Scientist: The target is a carboxypeptidase regulatory-like domain-containing protein from Bacteroidota: MNIPKSLSSLWRAKINRLVVAGLLSATTTVHAQSFTVAQKATFSKEQTMKLVTAGKSSIKGQAFARDNSNGLKGIAILNINKKQFAPPGTVVMLLPFTDYFKEWMEVSKKYGKQGKVVELPKEARECIRVTQVTDKEGHFEFSNLMPGQFLLYSSFGYEHTQHATEVVGRRDRYINNTYQGSSDIERHFSYGVNASAYVDKIVTIKTDGDVEQIKLKKTL

The starting nanobody, numbered sequentially like the target, is: QVQLQESGGGLVQAGGSLRLSCAASGYTFSDYDMGWYRQAPGKEREFVAAIIFNILELYADSVKGRFTISRDNAKNTVYLQMNSLKPEDTAVYYCAAGVNLLTSPVYWGQGTQVTVSS

A model of the two together, with the target as the first chain:
């Protein structure tokens, strides 16, 4: 898996891999536990809600995946680098990326290695915003943001193209009845495989009133 | 393979309550959103509620404030607490799982009937 190297990719991988790892490691049925952990960073609901609701800034984004696999050894693949847009209605999450939420992600990674799920308190969850993709090109928007950092996250299904090659014959070449060599005759075919995209991005707004245009994407 | 099994449906008078359960097997909760859809006779299946991104509860406007989704990770089970039930809540309720439940449900339960009499 070509996982992004950002901090948010570690958080996504922890959440998704925690449940999968628990399932794969348990022939005797082990379920993930969830609990709350006391954090060092303080949480202010009032300040955090202002960050996500009381500003003049916006993030305008486009969510998609690209299928960059394939193209080995002279195979022309029509779907290479084609954007696979998040469909209309896809939910996108915006998380205020304050010290409190950064710590929660770090603590969640630590306990995720033990098969435990660290919950956010209800008041912290209430500061997380959601929106939906509004068109066939994966566009979404969060408005009324103050300057600060934000983690955007989404997931959606897309079709990933798989390719296969089969040798079905050989071609012999002659010039003036003299053998020049042989080459394989290949049959190429492709087929769709359903896949999931898990996409995230940390966005920084420096000045109130800014409009940040971003790509929320998966490559490969 | 993921399997979803609903329970807890039945007949209830308007204003009453029911709690639906969905037991899941063959996967763990963090790979998928989990939630509930419903289908009334002659209508398309519609979204009701989900736990999304493992941390957020999402509700259809028609049920917000009356329905509560929750989960018990130890039992691998998702619940739908339905309060202040109305005759228009009458439907077959389906447990669903998917990568983004509003657009990509992948697994469905068999459904459980909820009937709300006036």
């Amino acid at each position: 898996m070509n996982i992004p190297k950002s901090l948010s990719s570690l958080w996504r991988a922890k959440i998704n891999r925690l449940v999968v790892a628990g399932l794969l490691s348990a022939t005797t049925t082990v379920h993930a536990q969830s609990f709350t952990v006391a954090q060092k960073a303080t949480f202010s609901k009032e300040q955090t809600m202002k960050l996500v609701t009381a500003g003049k800034s916006s993030i305008k984004g486009q969510a998609f995946a690209r299928d960059n696999s394939n193209g080995l050894k002279g195979i022309a693949i029509l779907n290479i680098n084609k954007k696979q847009f998040a469909p209309p209605g896809t939910v996108v999450m915006l998380l205020p990326f304050t010290d409190y939420f950064k710590e929660w992600m770090e603590v969640s990674k630590k306990y995720g290695k033990q098969g435990k799920v660290v919950e956010l308190p209800k008041e912290a969850r209430e500061c997380i915003r959601v929106t939906q993709v509004t068109d066939k090109e994966g566009h979404f928007e969060f408005s009324n943001l103050m300057p600060g950092q934000f983690l955007l996250y989404s997931s959606f299904g897309y079709e990933h193209t798989q390719h296969a090659t089969e040798v079905v014959g050989r071609r012999d070449r002659y010039i003036n009845n003299t053998y020049q060599g042989s080459s394989d005759i290949e049959r190429h075919f492709s087929y769709g495989v359903n896949a999931s995209a898990y996409v995230d991005k940390i966005v920084t707004i420096k000045t109130d009133g800014d409009v940040e245009q971003i790509k929320l994407k998966k490559t490969l | 393979q993921v399997q979803l099994q609903e329970s807890g449906g039945g007949l209830v008078q308007a204003g009453g309550s029911l709690r639906l359960s969905c037991a899941a097997s063959g996967y763990t909760f963090s790979d998928y959103d989990m939630g509930w859809y419903r289908q009334a006779p002659g209508k398309e299946r519609e979204f009701v509620a989900a736990i999304i991104f493992n941390i957020l509860e999402l509700y259809a406007d028609s049920v917000k404030g009356r329905f509560t989704i929750s989960r018990d990770n130890a039992k691998n089970t998702v619940y739908l607490q339905m309060n202040s039930l109305k005759p228009e809540d009458t439907a077959v309720y389906y447990c669903a799982a998917g990568v983004n439940l509003l657009t990509s449900p992948v697994y469905w339960g068999q459904g459980t009937q909820v009937t709300v009499s006036s």

Colleague: Every structure and outcome here is a computed prediction, with no experiment to confirm it.

Scientist: True or false: with L101I+S104R, the nanobody is predicted to bind less well than the starting design.

Colleague: False; predicted binding improves, and this variant becomes the parent. In CDR3, S104 has no steady contact, whereas R104, in a shifted pose, forms a salt bridge with target E159 and a hydrogen bond to target N194. Position 101 stays unengaged, so the long, positive arginine is the likelier contributor, though the mutations come together.

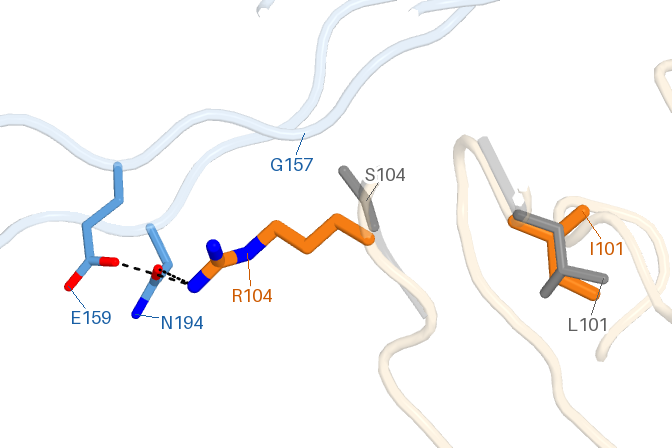
S104R and L101I are shown with target G157, E159 and N194, with old side chains gray, new ones orange and target residues blue. Dashes in these pictures mark polar contacts in a single prediction; the text counts only contacts that most of the models share.

Scientist: Does D31F+T103N reduce the predicted affinity?

Colleague: Yes, it is predicted to fall sharply. In CDR1, D31 grazes target Y198, but F31 finds no lasting partner despite its ring. Binder residue 103 moves from target G89 to P87 as the pose shifts. These small contact changes don't explain so large a loss.

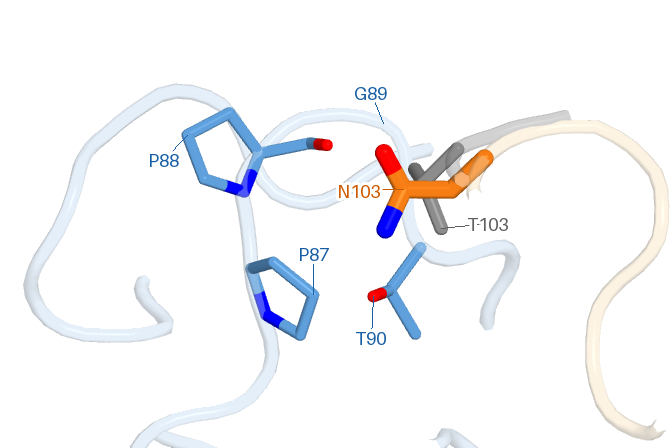
T103N is shown with target P87, P88, G89 and T90.

Scientist: What binding outcome is expected for I55W+V99Y, relative to the parent?

Colleague: Binding is expected to be greatly impaired. The parent's I55 rests against target M93 and W104, while its V99 makes a backbone hydrogen bond to target S155 and nestles among S155, F156, S196 and Y198. The variant cannot be placed reliably, perhaps because the aromatic rings crowd sites suited to smaller side chains.

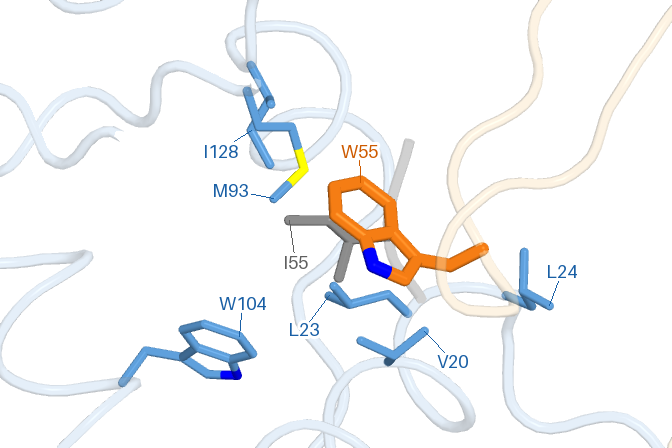
I55W is shown with target residues including M93, W104 and I128.

Scientist: Does D31N+L56R+E57R strengthen predicted binding?

Colleague: No, modelled binding gets much weaker. Binder N31 still grazes target Y198. R56 keeps leucine's contact with target I128, adds a hydrogen bond to its backbone and reaches target V130. But R57 puts a positive charge beside target R125, which E57 only brushes, and that repulsion may outweigh the gains.

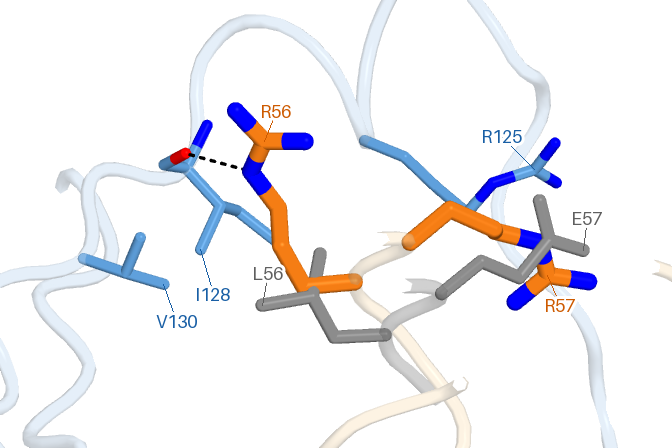
L56R and E57R are shown with target R125, I128 and V130.

Scientist: Is L58F+V99Y+R104Y predicted to be a stronger binder than the parent?

Colleague: No, it is predicted to be far weaker. Binder Y99 touches target F156 and G157 and hydrogen-bonds to S196, but loses valine's backbone bond to S155. Binder Y104 gives up the links to target E159 and N194. As the pose shifts, binder residue 58 trades a faint touch on target V130 for L7 and L10, binder D72 meets target H31, and binder L102 leaves target V91. The new contacts apparently don't replace the old.

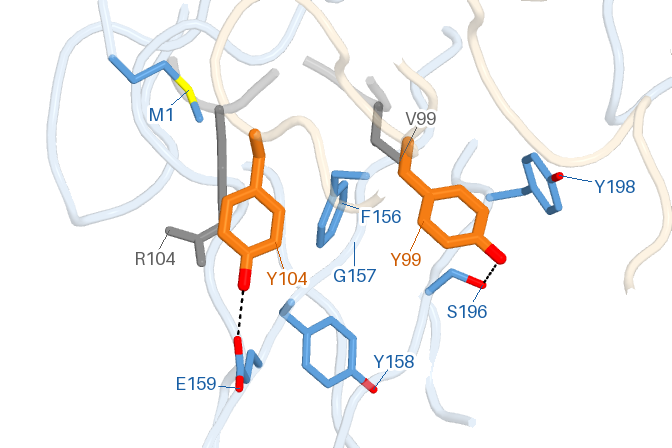
V99Y and R104Y are shown with target residues including F156, G157, E159 and S196.

Scientist: True or false: with L58V+V99M, the nanobody is no longer expected to bind as well as the parent.

Colleague: True, it is expected to bind less well. Binder V58 loses the light contact with target V130. Binder M99 keeps target F156 and Y198 but loses S196 and S155, backbone bond included. Compact valine may seat the loop better than long, flexible methionine.

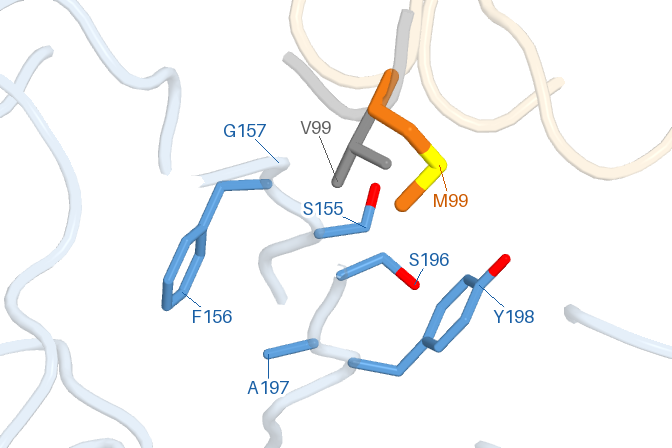
V99M is shown with target residues including S155, F156, S196 and Y198.

Scientist: Does F53I+L102S+R104Y lower the computed affinity?

Colleague: Yes, computed affinity drops steeply. Binder F53 spans target V91, M93, Y153 and S154, while I53 retains only M93 and Y153. Binder S102 merely skims target G89 and V91, where leucine packs against V91, and binder Y104 swaps arginine's polar links for contact with target G157. Binder I55 also slips from target M93 to R125. Thinner packing and the missing salt bridge could both matter.

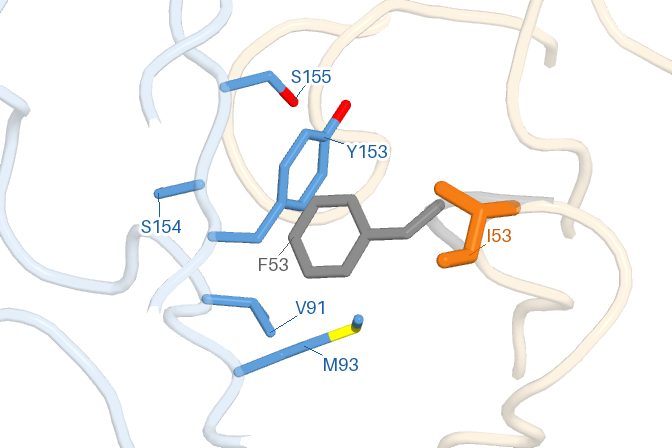
F53I is shown with target V91, M93, Y153, S154 and S155.

Scientist: Give me the expected outcome for E57L+N100E+R104K.

Colleague: Predicted binding is heavily impaired relative to the parent. Binder N100 touches target T90 and bonds to the S155 backbone; E100 instead touches P87 and F156 and bonds to the G157 backbone. Binder K104 has no steady contact, so keeping the charge doesn't preserve the salt bridge here. Binder L57 leaves target R125, while binder I55 and L56 pick up target R125 and V130, respectively. No single cause stands out.

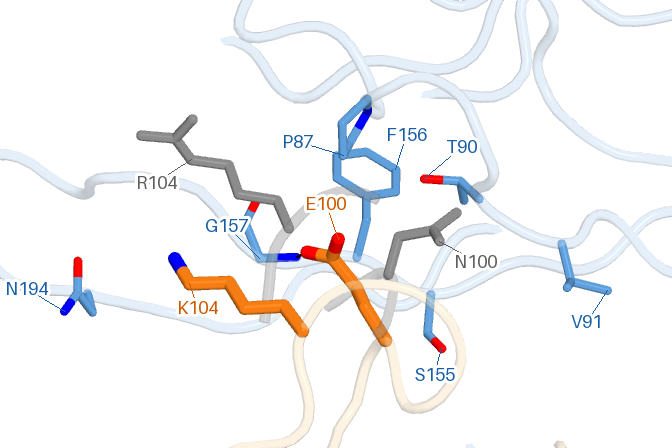
N100E and R104K are shown with target residues including P87, F156, G157 and N194.

Scientist: Does L56E+L58F make modelled binding stronger?

Colleague: No, it is modelled as much weaker. The parent's L56 lies against target I128 and its L58 brushes target V130, but the variant has no dependable placement. A charged glutamate probably suits this nonpolar patch poorly, though the bulkier F58 may contribute.

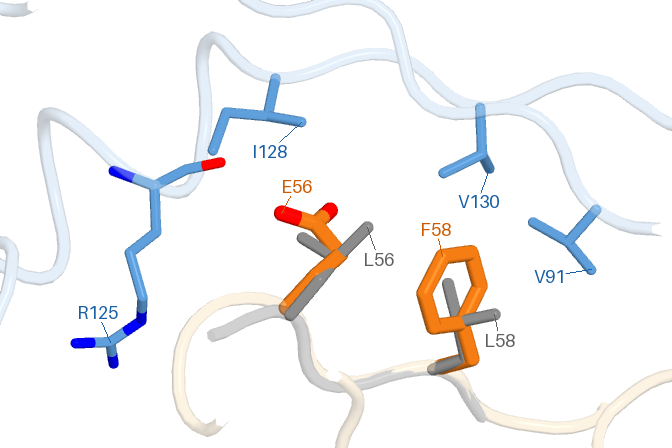
L56E and L58F are laid onto the parent's pose, with target V91, R125, I128 and V130.

Scientist: Is F53Y+T103W+R104N expected to bind more strongly than the parent?

Colleague: No, it is expected to bind far more weakly. With no trustworthy pose, its contacts are unknown. It adds a hydroxyl to the ring facing target V91 and M93, puts bulk where threonine meets target G89, and removes the charge paired with target E159. Any of these could hurt.

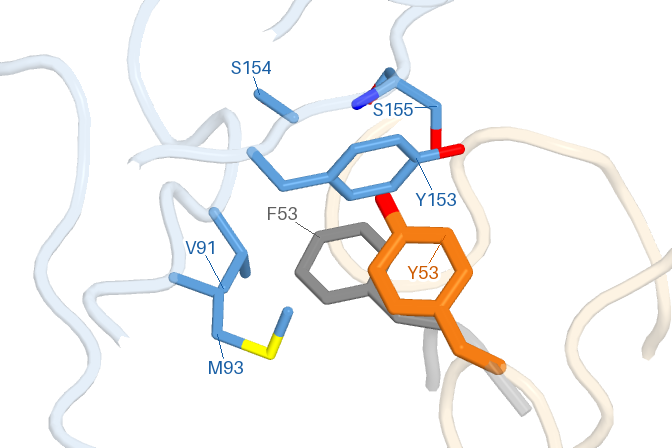
F53Y is laid onto the parent's pose, with target V91, M93, Y153, S154 and S155.

Scientist: True or false: N100I+R104I is predicted to bind less well than the parent.

Colleague: True, predicted binding is much poorer. Isoleucine's side chain can reproduce neither binder N100's hydrogen bond to the target S155 backbone nor binder R104's links to target E159 and N194. That may be why no convincing pose emerges.

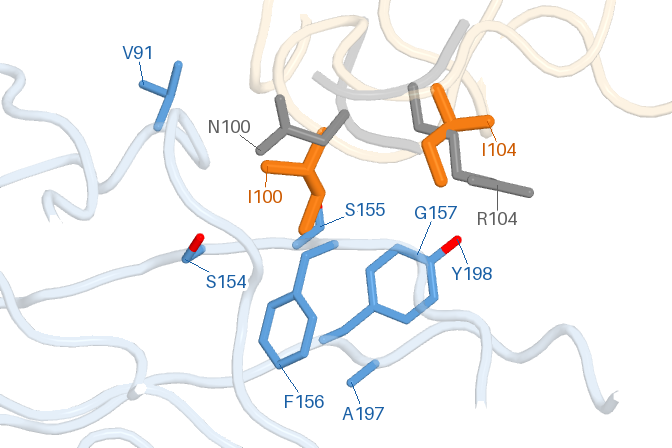
N100I and R104I are laid onto the parent's pose, with target residues including S155, F156 and G157.

Scientist: Does F53K+L56G reduce the expected affinity?

Colleague: Yes, expected affinity decreases. The nanobody docks differently, with K53 just reaching target T28 and T29, and G56 just reaching target R125. The ring's packing around target M93 and the leucine's against target I128 are gone, suggesting that these hydrophobic CDR2 residues help set the orientation.

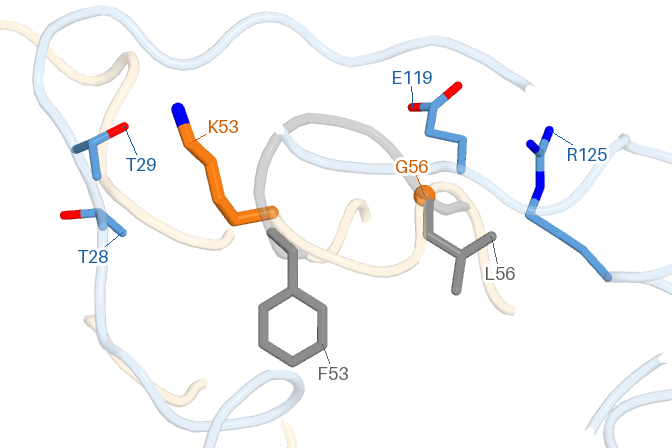
F53K and L56G are shown with the parent laid onto the variant's pose, with target T28, T29, E119 and R125.

Scientist: What is the expected outcome for M34I+N54G+V106D?

Colleague: Binding is predicted to improve, so this is the new parent. None of these binder positions holds a steady target contact before or after, so their contacts don't explain the gain. The pose shifts, possibly through changes in loop shape.

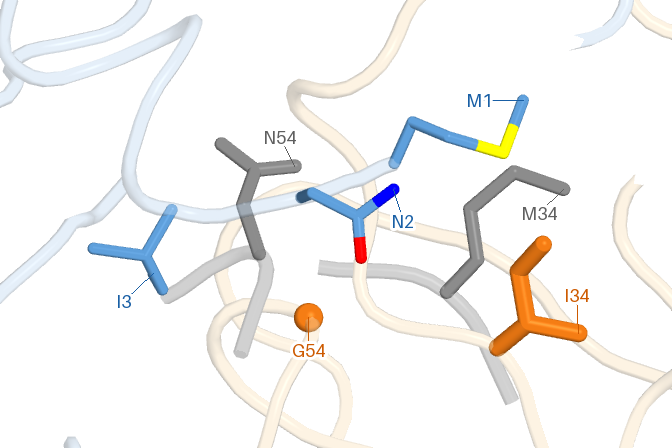
N54G and M34I are shown with target M1, N2 and I3.

Scientist: Does L56W+V99N strengthen computed binding?

Colleague: No, computed binding weakens greatly. In this parent, L56 sits against target M93 and I128, and V99 keeps its backbone bond and packing around target S155. The variant has no reliable pose; extra bulk at 56 or polarity at 99 might be responsible.

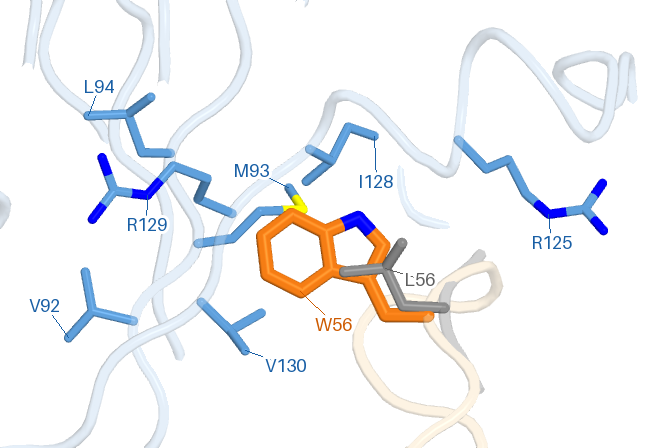
L56W is laid onto the parent's pose, with target residues including M93, R125 and I128.

Scientist: Is L56W+T103H a stronger binder in the predictions?

Colleague: No, a far weaker one is predicted. In a different pose, binder W56 keeps target I128 but exchanges M93 for L23, L120 and R125. Binder residue 103 leaves target P87, G89 and T90 to meet F156 and hydrogen-bond to S155 and S196. That is the site the parent's V99 occupies, so the new bonds may come at the cost of a better arrangement.

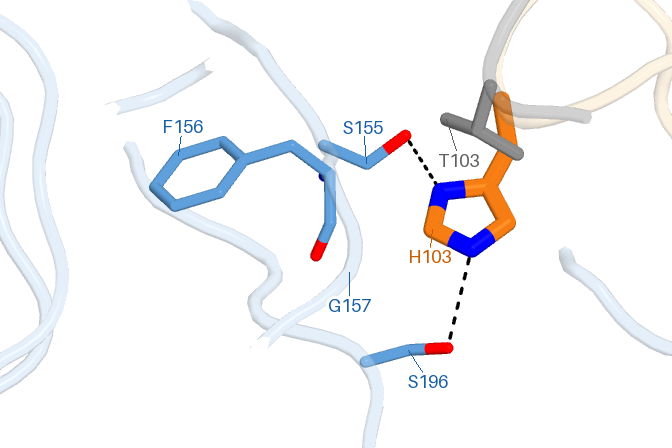
T103H is shown with the parent laid onto the variant's pose, with target S155, F156, G157 and S196.

Scientist: True or false: with I52V+N100S, predicted binding falls short of the parent's.

Colleague: False; it is predicted to bind better, and both mutations are kept. Binder V52 drops isoleucine's faint contacts with target V91 and V130, while binder residue 100 moves from target T90 to F156. Binder L58 now settles against target V91. The two smaller side chains may allow a better fit, but their effects can't be separated.

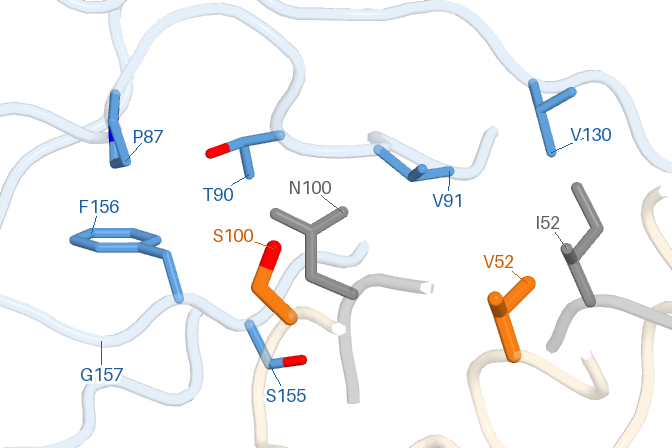
N100S and I52V are shown with target residues including T90, V91, V130 and F156.

Scientist: Does I55A+L56P+V99T reduce modelled affinity?

Colleague: Yes, modelled affinity falls a long way, and the pose becomes uncertain. The parent's I55 and L56 both cover target M93, with L56 also reaching I128. Alanine offers less surface, proline constrains the backbone, and threonine brings a hydroxyl where binder V99 meets target F156 and Y198. Each is a plausible cost.

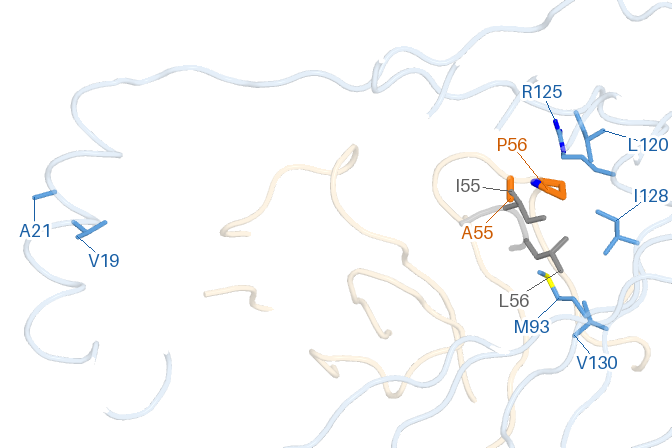
I55A and L56P are shown with target residues including M93, R125 and I128.

Scientist: Which design comes out best overall?

Colleague: The one carrying M34I+I52V+N54G+N100S+L101I+S104R+V106D. It is predicted to bind far better than the start, with a confidently modelled interface. Its sequence is: QVQLQESGGGLVQAGGSLRLSCAASGYTFSDYDIGWYRQAPGKEREFVAAIVFGILELYADSVKGRFTISRDNAKNTVYLQMNSLKPEDTAVYYCAAGVSILTRPDYWGQGTQVTVSS

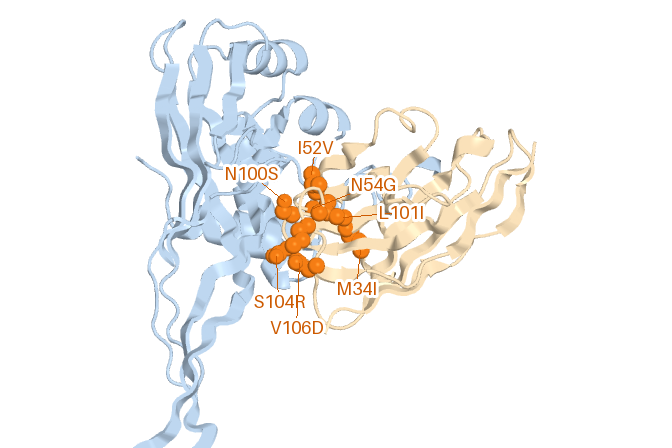
The final complex is shown with the target pale blue, the binder pale orange and side chains that differ from the start as orange spheres.

Scientist: So what does this target want from a binder?

Colleague: The predictions favor hydrophobic CDR2 side chains against the target's strands: F53 over target V91, M93, Y153 and S154, with aliphatic I55, L56 and L58 covering target M93, I128 and V91. In CDR3 they favor compact V99, backbone-bonded to target S155, small S100 against target F156, L102 against target V91, and modestly sized T103 against target P87, G89 and T90. In CDR1, S30 meets target R17, and D31 makes a backbone bond to target Y198.

Every variant replacing binder R104 fares worse, although its salt bridge is not among the final contacts. The predictions also disfavor variants with longer or more polar residues at binder position 99, tryptophan at 55, 56 or 103, charge or lost bulk at 53 and 56, or positive charge facing target R125. Since mutations always come in groups, these preferences remain inferences.